Engineer: The target is a DUF736 domain-containing protein: MAIIGTFTKNENGSGFSGSVKTLTLNVKARFVPTEGESERGPDYRIFAGAAVECGAAWKKIARETQREYLSVKLDDPTLLAPIYASLFEAEDGESFNLLWSRRNSD

The starting antibody Fv, numbered sequentially along each chain, is: VH: QVQLVQSGAEVKKPGASVKVSCKASGYTFTDYQINWVRQAPRQGLEWMGMIKPKDGSTRYAQKFKDRVTMTRDTSTSTVYMELSSLRSEDTAVYYCARLSGGIGGPYTMYWGQGTLVTVSS VL: DIVMTQTPLSLSVTPGQPASISCRSSESLLDEFGNTRLYWYLHKPGQPPQLLIYLASSLASGVPDRFSGSGSGTDFTLKISRVEAEDVGVYYCMQRREYPRTFGGGTKVEIK

Structure prediction before any mutation:
């Protein structure tokens, strides 16, 4: 499991801003709330830079800890495969860590 | 429901030490750091330091680093702040606190009720 | 350490009138992600401090919208659009850009 990004909440409580850093990625990113258009649709759309949509996120509750988190999918034509990660509140209570792990069952 | 419950008021003489406890409940104790902040009449609010309960690591403000020790007991979900070599200017209300941003809402701050420490001869 | 300087030291306001408190930091509070790590607290006698504003301009949980924060870099302002009796207390700005966390000296707000 690795931290591949760090985020904080935006002004007026509307989403998150931060960066994603991996061996091949080093980008600023934003989580932008959706209007809740469908029950199964994402709660956030994710943008790199000004306008490049690169993912989506869904609100979840961790079963064992009852902690809220975001289930995150990042995908872009330049990626070999989608990146699946989770956004959890960090220990400081004000930043959020984007946690990645290799899919275990595949 | 998140709660931080502190030990009671203390009266100390100059040169003594005080150890204030802060018992956490309503959340996973090892998931969040605990900050200590004091309010002194002439000094206002001062951040003293923080402790990470998971591994016991700490950071202290330079003003207090030689006199403060923060510890925790994970079995009782309790953090401790000990301040030594007390002076009259250490008379203050001492607070433990935890910040939570939350995924679905605005930031919330959880505070202990405060512990008055009076230093007098 | 980042020094936080508040003005004024005290403020006496007629109920229903606006109030404005200034805070200046010795270094920029802008982090690498574009967020301004400036926070405002209200401390009322006999109570723990209350978080009012986070990230310079965002309202904390349960805070009425007559409070607003603004500013960037090193120069920040807290405004109360219409002061009410419950707003009496000492207001502090605080930076969380780096350790140690540091507070301003406080601004006491009273009702005339």
């Amino acid at each position: 499991m690795a931290i591949i990004g760090t985020f904080t909440k935006n002004e007026n409580g509307s989403g998150f801003s931060g960066s994603v850093k991996t061996l091949t990625l080093n980008v600023k990113a934003r989580f932008v709330p959706t209007e809740g258009e469908s029950e199964r649709g994402p709660d956030y759309r994710i943008f790199a830079g000004a306008a490049v949509e690169c993912g989506a996120a869904w609100k979840k509750i961790a079963r064992e800890t009852q902690r809220e988190y975001l289930s995150v999918k990042l995908d872009d034509p330049t990626l070999l495969a989608p990146i699946y990660a989770s956004l959890f509140e960090a220990e400081d209570g004000e930043s959020f860590n984007l946690l990645w792990s290799r899919r275990n069952s595949d | 429901q998140v709660q931080l419950v502190q030990s009671g008021a203390e009266v100390k003489k100059p040169g003594a030490s005080v150890k204030v406890s802060c018992k956490a409940s309503g959340y996973t104790f090892t998931d969040y750091q605990i900050n200590w902040v004091r309010q002194a009449p002439r000094q206002g609010l001062e951040w003293m330091g923080m402790i990470k309960p998971k591994d016991g690591s700490t950071r202290y403000a330079q003003k207090f680093k030689d006199r403060v020790t923060m510890t925790r007991d994970t079995s009782t979900s309790t953090v401790y702040m000990e301040l030594s070599s007390l002076r009259s200017e250490d008379t203050a209300v001492y607070y433990c606190a935890r910040l939570s941003g939350g995924i679905g809402g605005p930031y919330t701050m959880y505070w202990g009720q405060g512990t008055l420490v009076t230093v007098s001869s | 350490d980042i020094v936080m300087t508040q003005t004024p030291l005290s403020l006496s306001v007629t109920p229903g009138q606006p109030a404005s408190i200034s805070c200046r930091s010795s270094e920029s509070l802008l982090d690498e992600f574009g967020n301004t790590r400036l926070y405002w607290y209200l401390h009322k006698p006999g109570q723990p401090p209350q978080l009012l504003i986070y990230l310079a301009s965002s309202l904390a949980s349960g805070v009425p919208d007559r409070f607003s924060g603004s500013g960037s870099g090193t120069d920040f302002t807290l405004k109360i659009s219409r002061v009410e009796a419950e707003d009496v207390g000492v207001y502090y700005c605080m930076q969380r850009r780096e350790y140690p966390r540091t507070f301003g000296g406080g601004t006491k707000v009273e009702i005339k």

Analyst: All structures and outcomes here are computed predictions about the interface, not measurements.

Engineer: The first round pairs heavy-chain D31N and Y107M. D31 forms a salt bridge with target R67, and Y107 rests against target K9. What happens?

Analyst: The pair is predicted to diminish binding sharply, so the start remains the parent sequence. No reliable pose emerges. Losing the charge opposite R67 may matter, but the two effects cannot be separated.

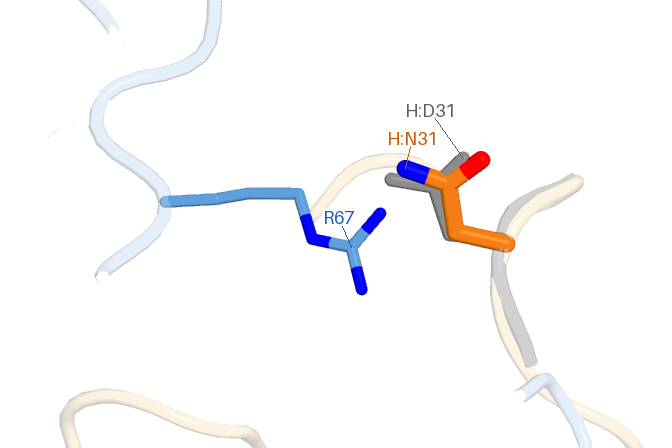
Heavy-chain D31N near target R67, overlaid on the parent's pose, with the old side chain gray, the new one orange and the target blue. Dashes in these pictures mark polar contacts in a single prediction; some don't hold up in repeat predictions, and the text doesn't count them.

Engineer: Next are heavy-chain Y32H and K52S. Y32 hydrogen-bonds to target E89 and lies against it and G93, while K52 forms a salt bridge with target E91.

Analyst: Together they are predicted to boost binding, and both enter the parent sequence. H32 still touches E89, S52 hydrogen-bonds to E91, and heavy-chain Q33 gains packing against E91. Smaller polar side chains may fit these glutamates more comfortably.

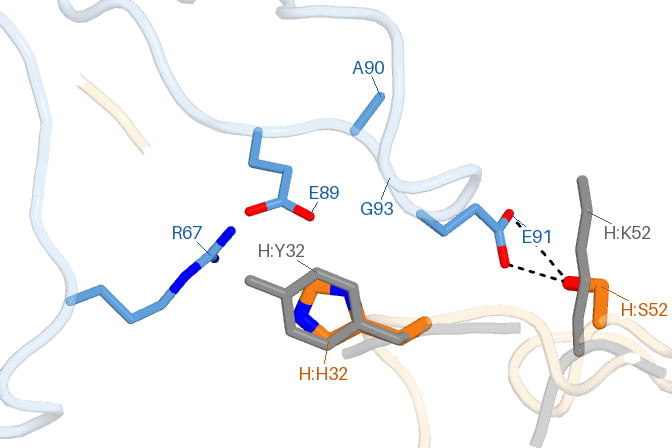
Heavy-chain Y32H and K52S with target E89, E91 and G93.

Engineer: What about heavy-chain G101R? The glycine's backbone hydrogen-bonds to target K9, E89 and G93.

Analyst: It is predicted to diminish binding greatly and is dropped. The binding pose becomes uncertain. With the backbone so close to the target, a long, positive side chain near K9 is probably hard to accommodate.

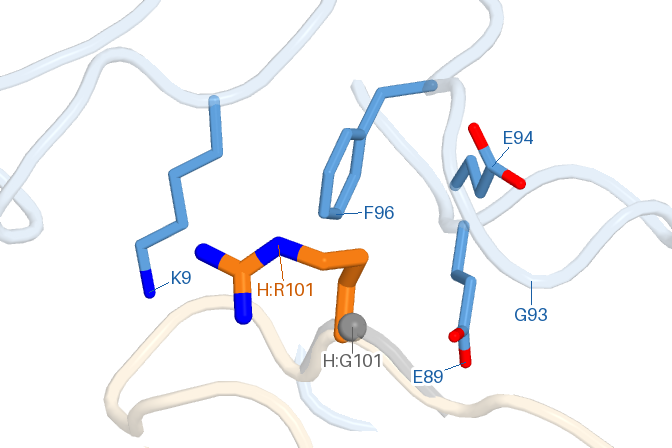
Heavy-chain G101R with target K9, E89 and G93.

Engineer: Now heavy-chain S100V with light-chain R96L. S100 hydrogen-bonds to target E89, and R96 meets target E94 through packing and a salt bridge.

Analyst: Predicted binding is strongly diminished, so the parent sequence stands. V100 only grazes target E89 and G93, and L96 touches E94 without pairing charges. Light-chain S57 gains a hydrogen bond to target E11, but that seems poor compensation for giving two carboxylates hydrophobic neighbors.

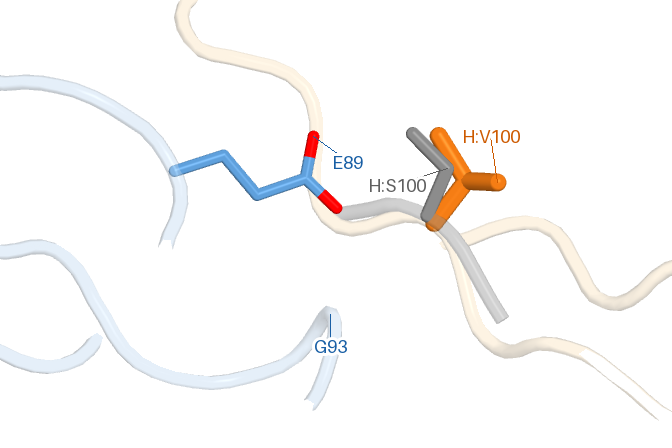
Heavy-chain S100V with target E89 and G93.

Engineer: How do heavy-chain S52N and light-chain S58A fare? S52 hydrogen-bonds to target E91, and S58 to the backbone of target N12.

Analyst: They are predicted to diminish binding, and neither is kept. N52 retains the E91 bond, and heavy-chain K54 gains a salt bridge there. However, A58 lacks the hydroxyl that reaches N12, and heavy-chain G102 loses its backbone bond to target E89. Those losses may outweigh the gain.

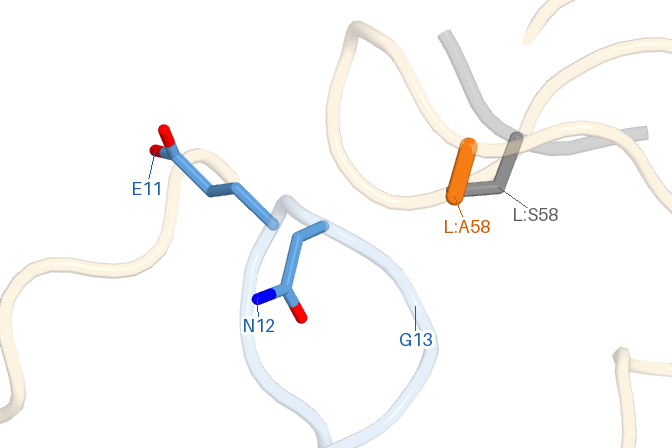
Light-chain S58A with target E11, N12 and G13.

Engineer: This round combines heavy-chain G101W and light-chain F33N. G101 has its backbone bonds to target K9, E89 and G93, and F33 lies against target S17 and G18.

Analyst: The combination is predicted to diminish binding and is set aside. W101 keeps the E89 and G93 bonds and presses against target K9 and E94, while N33 touches S17 and hydrogen-bonds to target T8. Bulk can fit, but perhaps distorts the loop: a K9 backbone bond shifts to heavy-chain I103, and heavy-chain G102 loses E89.

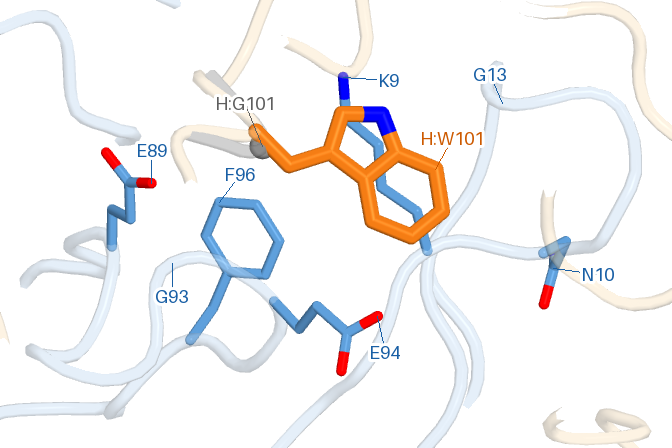
Heavy-chain G101W with target K9, E89, G93 and E94.

Engineer: And heavy-chain P53K plus G102M? P53 hardly reaches target E91, while the G102 backbone bonds to target K9 and E89.

Analyst: Binding is predicted to diminish steeply, leaving the parent sequence unchanged. Without a dependable pose, the cause is unclear. Replacing either proline or glycine could alter a loop's shape.

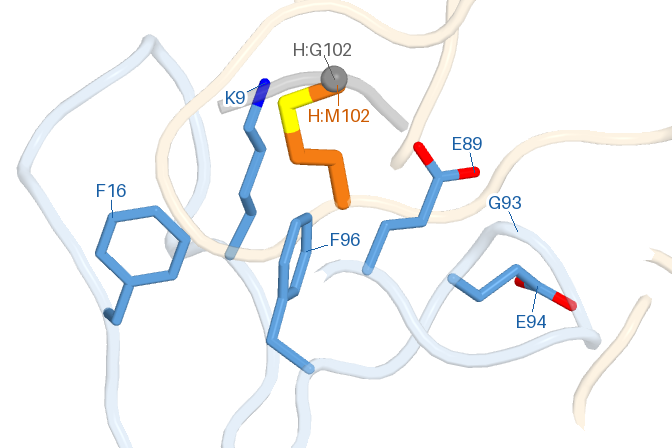
Heavy-chain G102M overlaid on the parent's pose, with target K9, F16 and E89.

Engineer: What does heavy-chain Y107I do alone? In the parent sequence, the tyrosine contacts target K9 and E94.

Analyst: Predicted binding is about unchanged, and tyrosine stays. I107 only brushes E94, heavy-chain L99 loses its E94 contact, and heavy-chain S100 and G102 lose their bonds to target E89. The contacts do not explain why this costs so little.

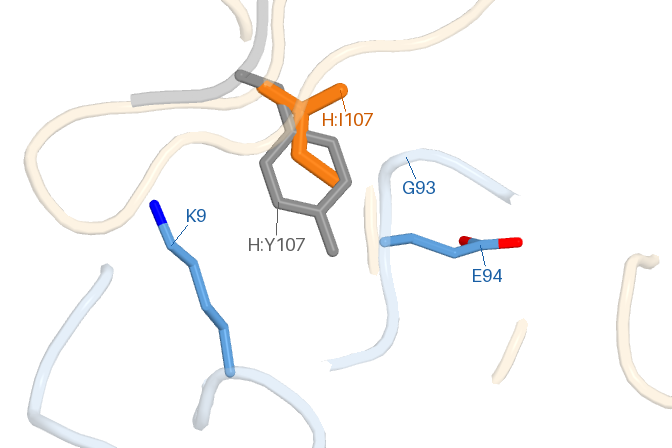
Heavy-chain Y107I with target K9, G93 and E94.

Engineer: Then take heavy-chain Q33K with Y107H. Q33 bonds backbone to backbone with target E91 and touches E91 and D92, while Y107 contacts target K9 and E94.

Analyst: These are predicted to diminish binding severely and are discarded. Yet K33 keeps the same contacts, H107 still touches K9, and light-chain R37 gains packing against E94. Position 107 loses E94, but that hardly accounts for so large a drop.

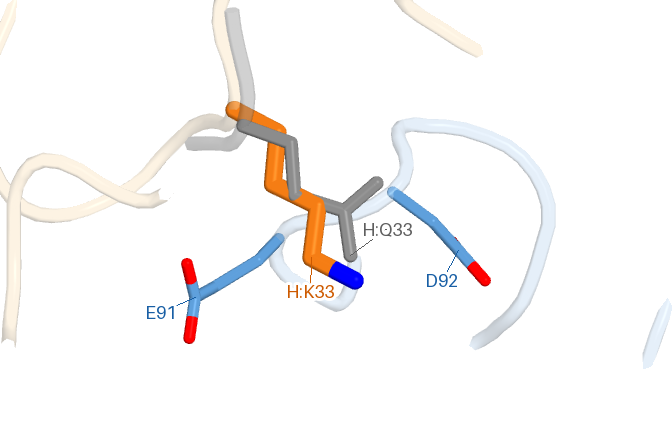
Heavy-chain Q33K with target E91 and D92.

Engineer: Next come heavy-chain G104S and light-chain A56V. G104 only skims target K9 and K59, as A56 does target E11.

Analyst: The pair is predicted to boost binding and joins the parent sequence. S104 hydrogen-bonds to target K59 and E68 and adds a backbone bond to E68, while V56 remains marginal at E11. A hydroxyl can both donate and accept hydrogen bonds, which may suit these opposite charges, though neither replacement is isolated.

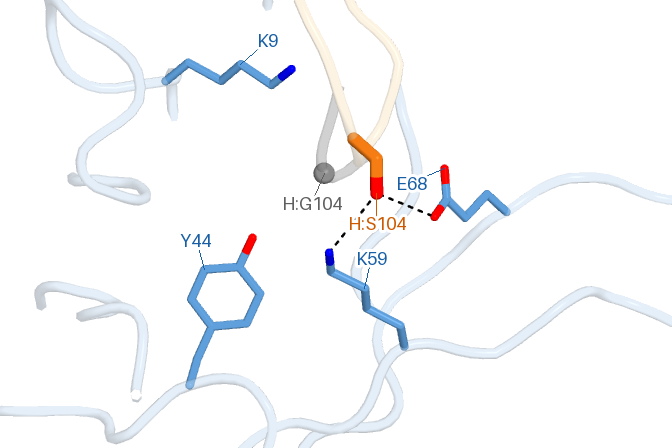
Heavy-chain G104S with target K9, K59 and E68.

Engineer: What of heavy-chain I103K and S104Y? I103 nestles against target E68, Y69, L70, L87 and F96, and S104 bonds to target K59 and E68.

Analyst: They are predicted to diminish binding greatly, so neither carries forward. No trustworthy pose results. A charge in a largely hydrophobic patch and a large ring in place of serine could each be responsible.

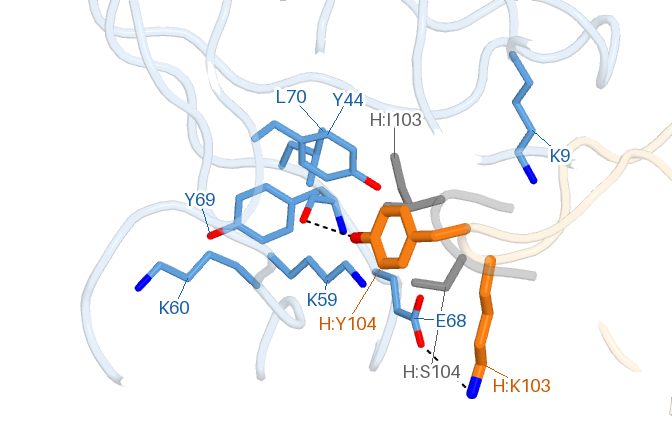
Heavy-chain I103K and S104Y with target K59, E68, Y69 and L70.

Engineer: And heavy-chain I103T alone, at that same patch?

Analyst: Threonine is predicted to diminish binding, so isoleucine stays. T103 hydrogen-bonds to target E68 and touches E68 and Y69, but no longer reaches L70, L87 or F96. Other bonds rearrange, with heavy-chain S104 trading E68 for target K9. The new polar contacts apparently cannot replace the hydrophobic packing.

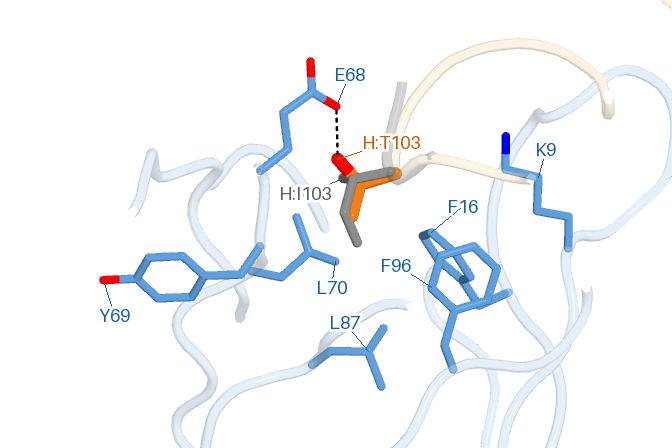
Heavy-chain I103T with target E68, Y69, L70, L87 and F96.

Engineer: This round has light-chain E32D and R96K. E32 scarcely contacts target K28, and R96 lies against target E94 in a salt bridge.

Analyst: Binding is predicted to hold roughly level, and the parent sequence is retained. D32 stays peripheral, and K96 keeps the salt bridge without the packing. That suggests positive charge matters more here than arginine's shape.

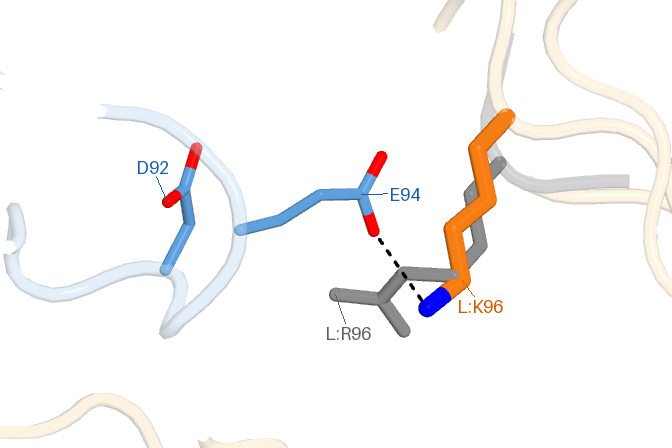
Light-chain R96K with target D92 and E94.

Engineer: Suppose heavy-chain I103K comes with light-chain R37N. I103 sits on the patch around target L70 and F96, and R37 forms a salt bridge with target E94.

Analyst: Predicted binding is sharply diminished, and both are dropped. The pose is again unresolved. Both rounds containing K103 end this way, consistent with a penalty for burying charge, although removing a partner of E94 may contribute.

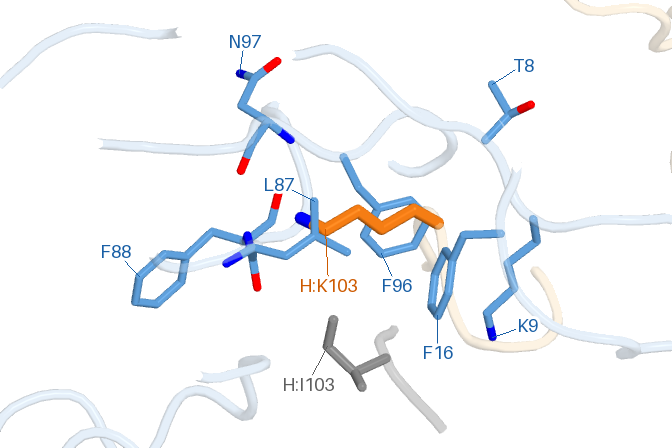
Heavy-chain I103K overlaid on the parent's pose, with target F16, L87 and F96.

Engineer: How about light-chain T36S? The threonine has no consistent contact with the target.

Analyst: This replacement is predicted to boost binding and becomes part of the parent sequence. The S36 backbone hydrogen-bonds to target E11, light-chain N35 gains a bond and packing with target N10, and light-chain F33 gains contact with target S17. Removing a methyl group may let the loop settle closer. That apparently outweighs lost contacts from heavy-chain H32, S104 and Y107 to target E89, K59 and the E94 backbone, respectively.

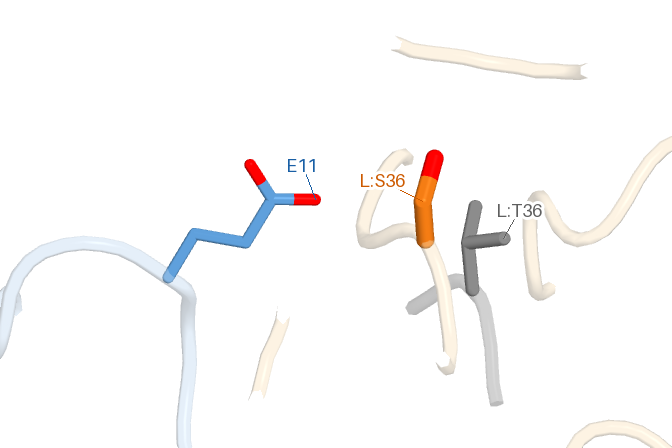
Light-chain T36S with target E11.

Engineer: Now heavy-chain L99F and light-chain E32I. L99 rests on target G93 and E94, and E32 just brushes target K28.

Analyst: The two are predicted to diminish binding drastically and are not adopted. There is no reliable pose to inspect. Phenylalanine might crowd the target loop, but an effect of I32 cannot be excluded.

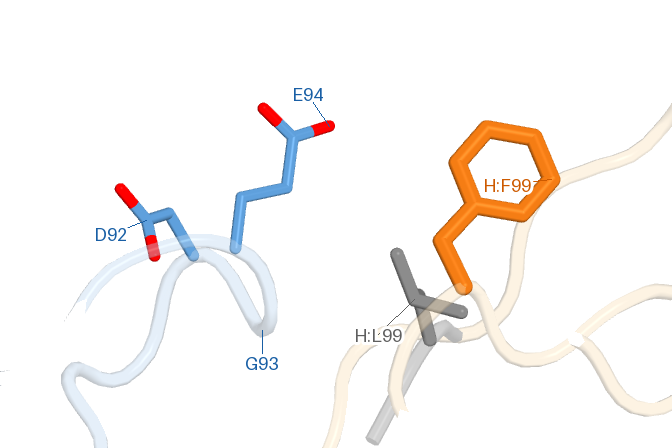
Heavy-chain L99F with target D92, G93 and E94.

Engineer: What follows from heavy-chain G102R with light-chain N35D? The G102 backbone bonds to target K9 and E89. N35 touches target N10 and E11, hydrogen-bonding to N10 and the E11 backbone.

Analyst: Little change in binding is predicted, so the parent sequence stays. R102 keeps the K9 bond, loses E89 and forms a salt bridge with target E68. D35 loses the N10 bond and puts a negative charge near E11. Gains and losses may cancel, and position 102 appears able to accept a large side chain.

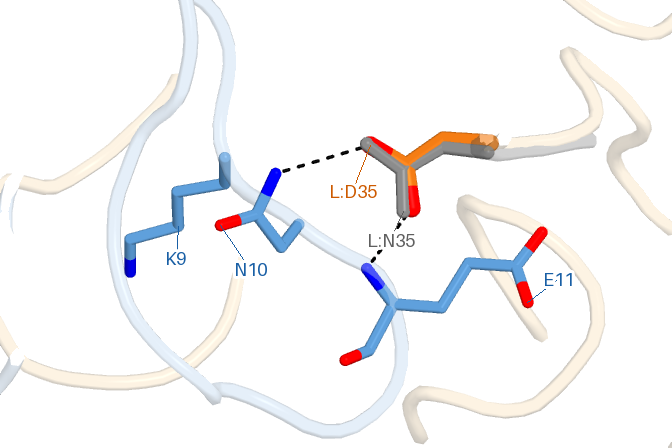
Light-chain N35D with target K9, N10 and E11.

Engineer: Which design ranks highest overall?

Analyst: The one carrying heavy-chain Y32H, K52S and G104S with light-chain A56V and T36S. Its interface is confidently modelled, and together these replacements are predicted to boost binding greatly over the start. Its sequence is: VH: QVQLVQSGAEVKKPGASVKVSCKASGYTFTDHQINWVRQAPRQGLEWMGMISPKDGSTRYAQKFKDRVTMTRDTSTSTVYMELSSLRSEDTAVYYCARLSGGISGPYTMYWGQGTLVTVSS VL: DIVMTQTPLSLSVTPGQPASISCRSSESLLDEFGNSRLYWYLHKPGQPPQLLIYLVSSLASGVPDRFSGSGSGTDFTLKISRVEAEDVGVYYCMQRREYPRTFGGGTKVEIK

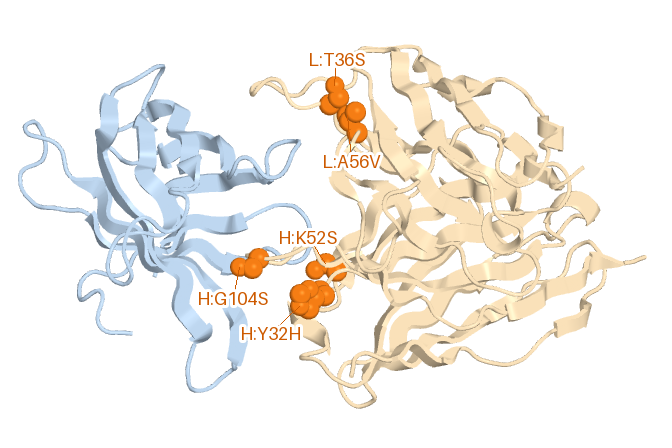
The final complex, with the target pale blue, the binder pale orange and side chains that differ from the start as orange spheres.

Engineer: So what does this target want from a binder?

Analyst: The predictions favor a heavy-chain CDR3 whose backbone lies close to the target, with G101, G102 and G105 bonding to target K9. Glycine is preferred at heavy-chain 101, and hydrophobic I103 covers target Y69, L70, L87 and F96. Serine at heavy-chain 104 is favored alongside light-chain V56, though the serine's bonds do not persist in the final model.

Along the target's acidic stretch, they favor small polar partners for E89 and E91, namely heavy-chain S100 and S52, with heavy-chain Q33 and L99 packing alongside. Target E94 takes positive charges from light-chain R96 and R101 and a hydrogen bond from light-chain Y39. At target N10 and E11, neutral light-chain N35 and compact S36 supply hydrogen bonds, while light-chain F33 covers target S17 and G18.

They argue against bulk at heavy-chain 101 and polar or charged residues at heavy-chain 103. On the less certain evidence of paired replacements, they also disfavor enlarging heavy-chain L99 and giving target E89 and E94 hydrophobic side chains in place of their polar partners.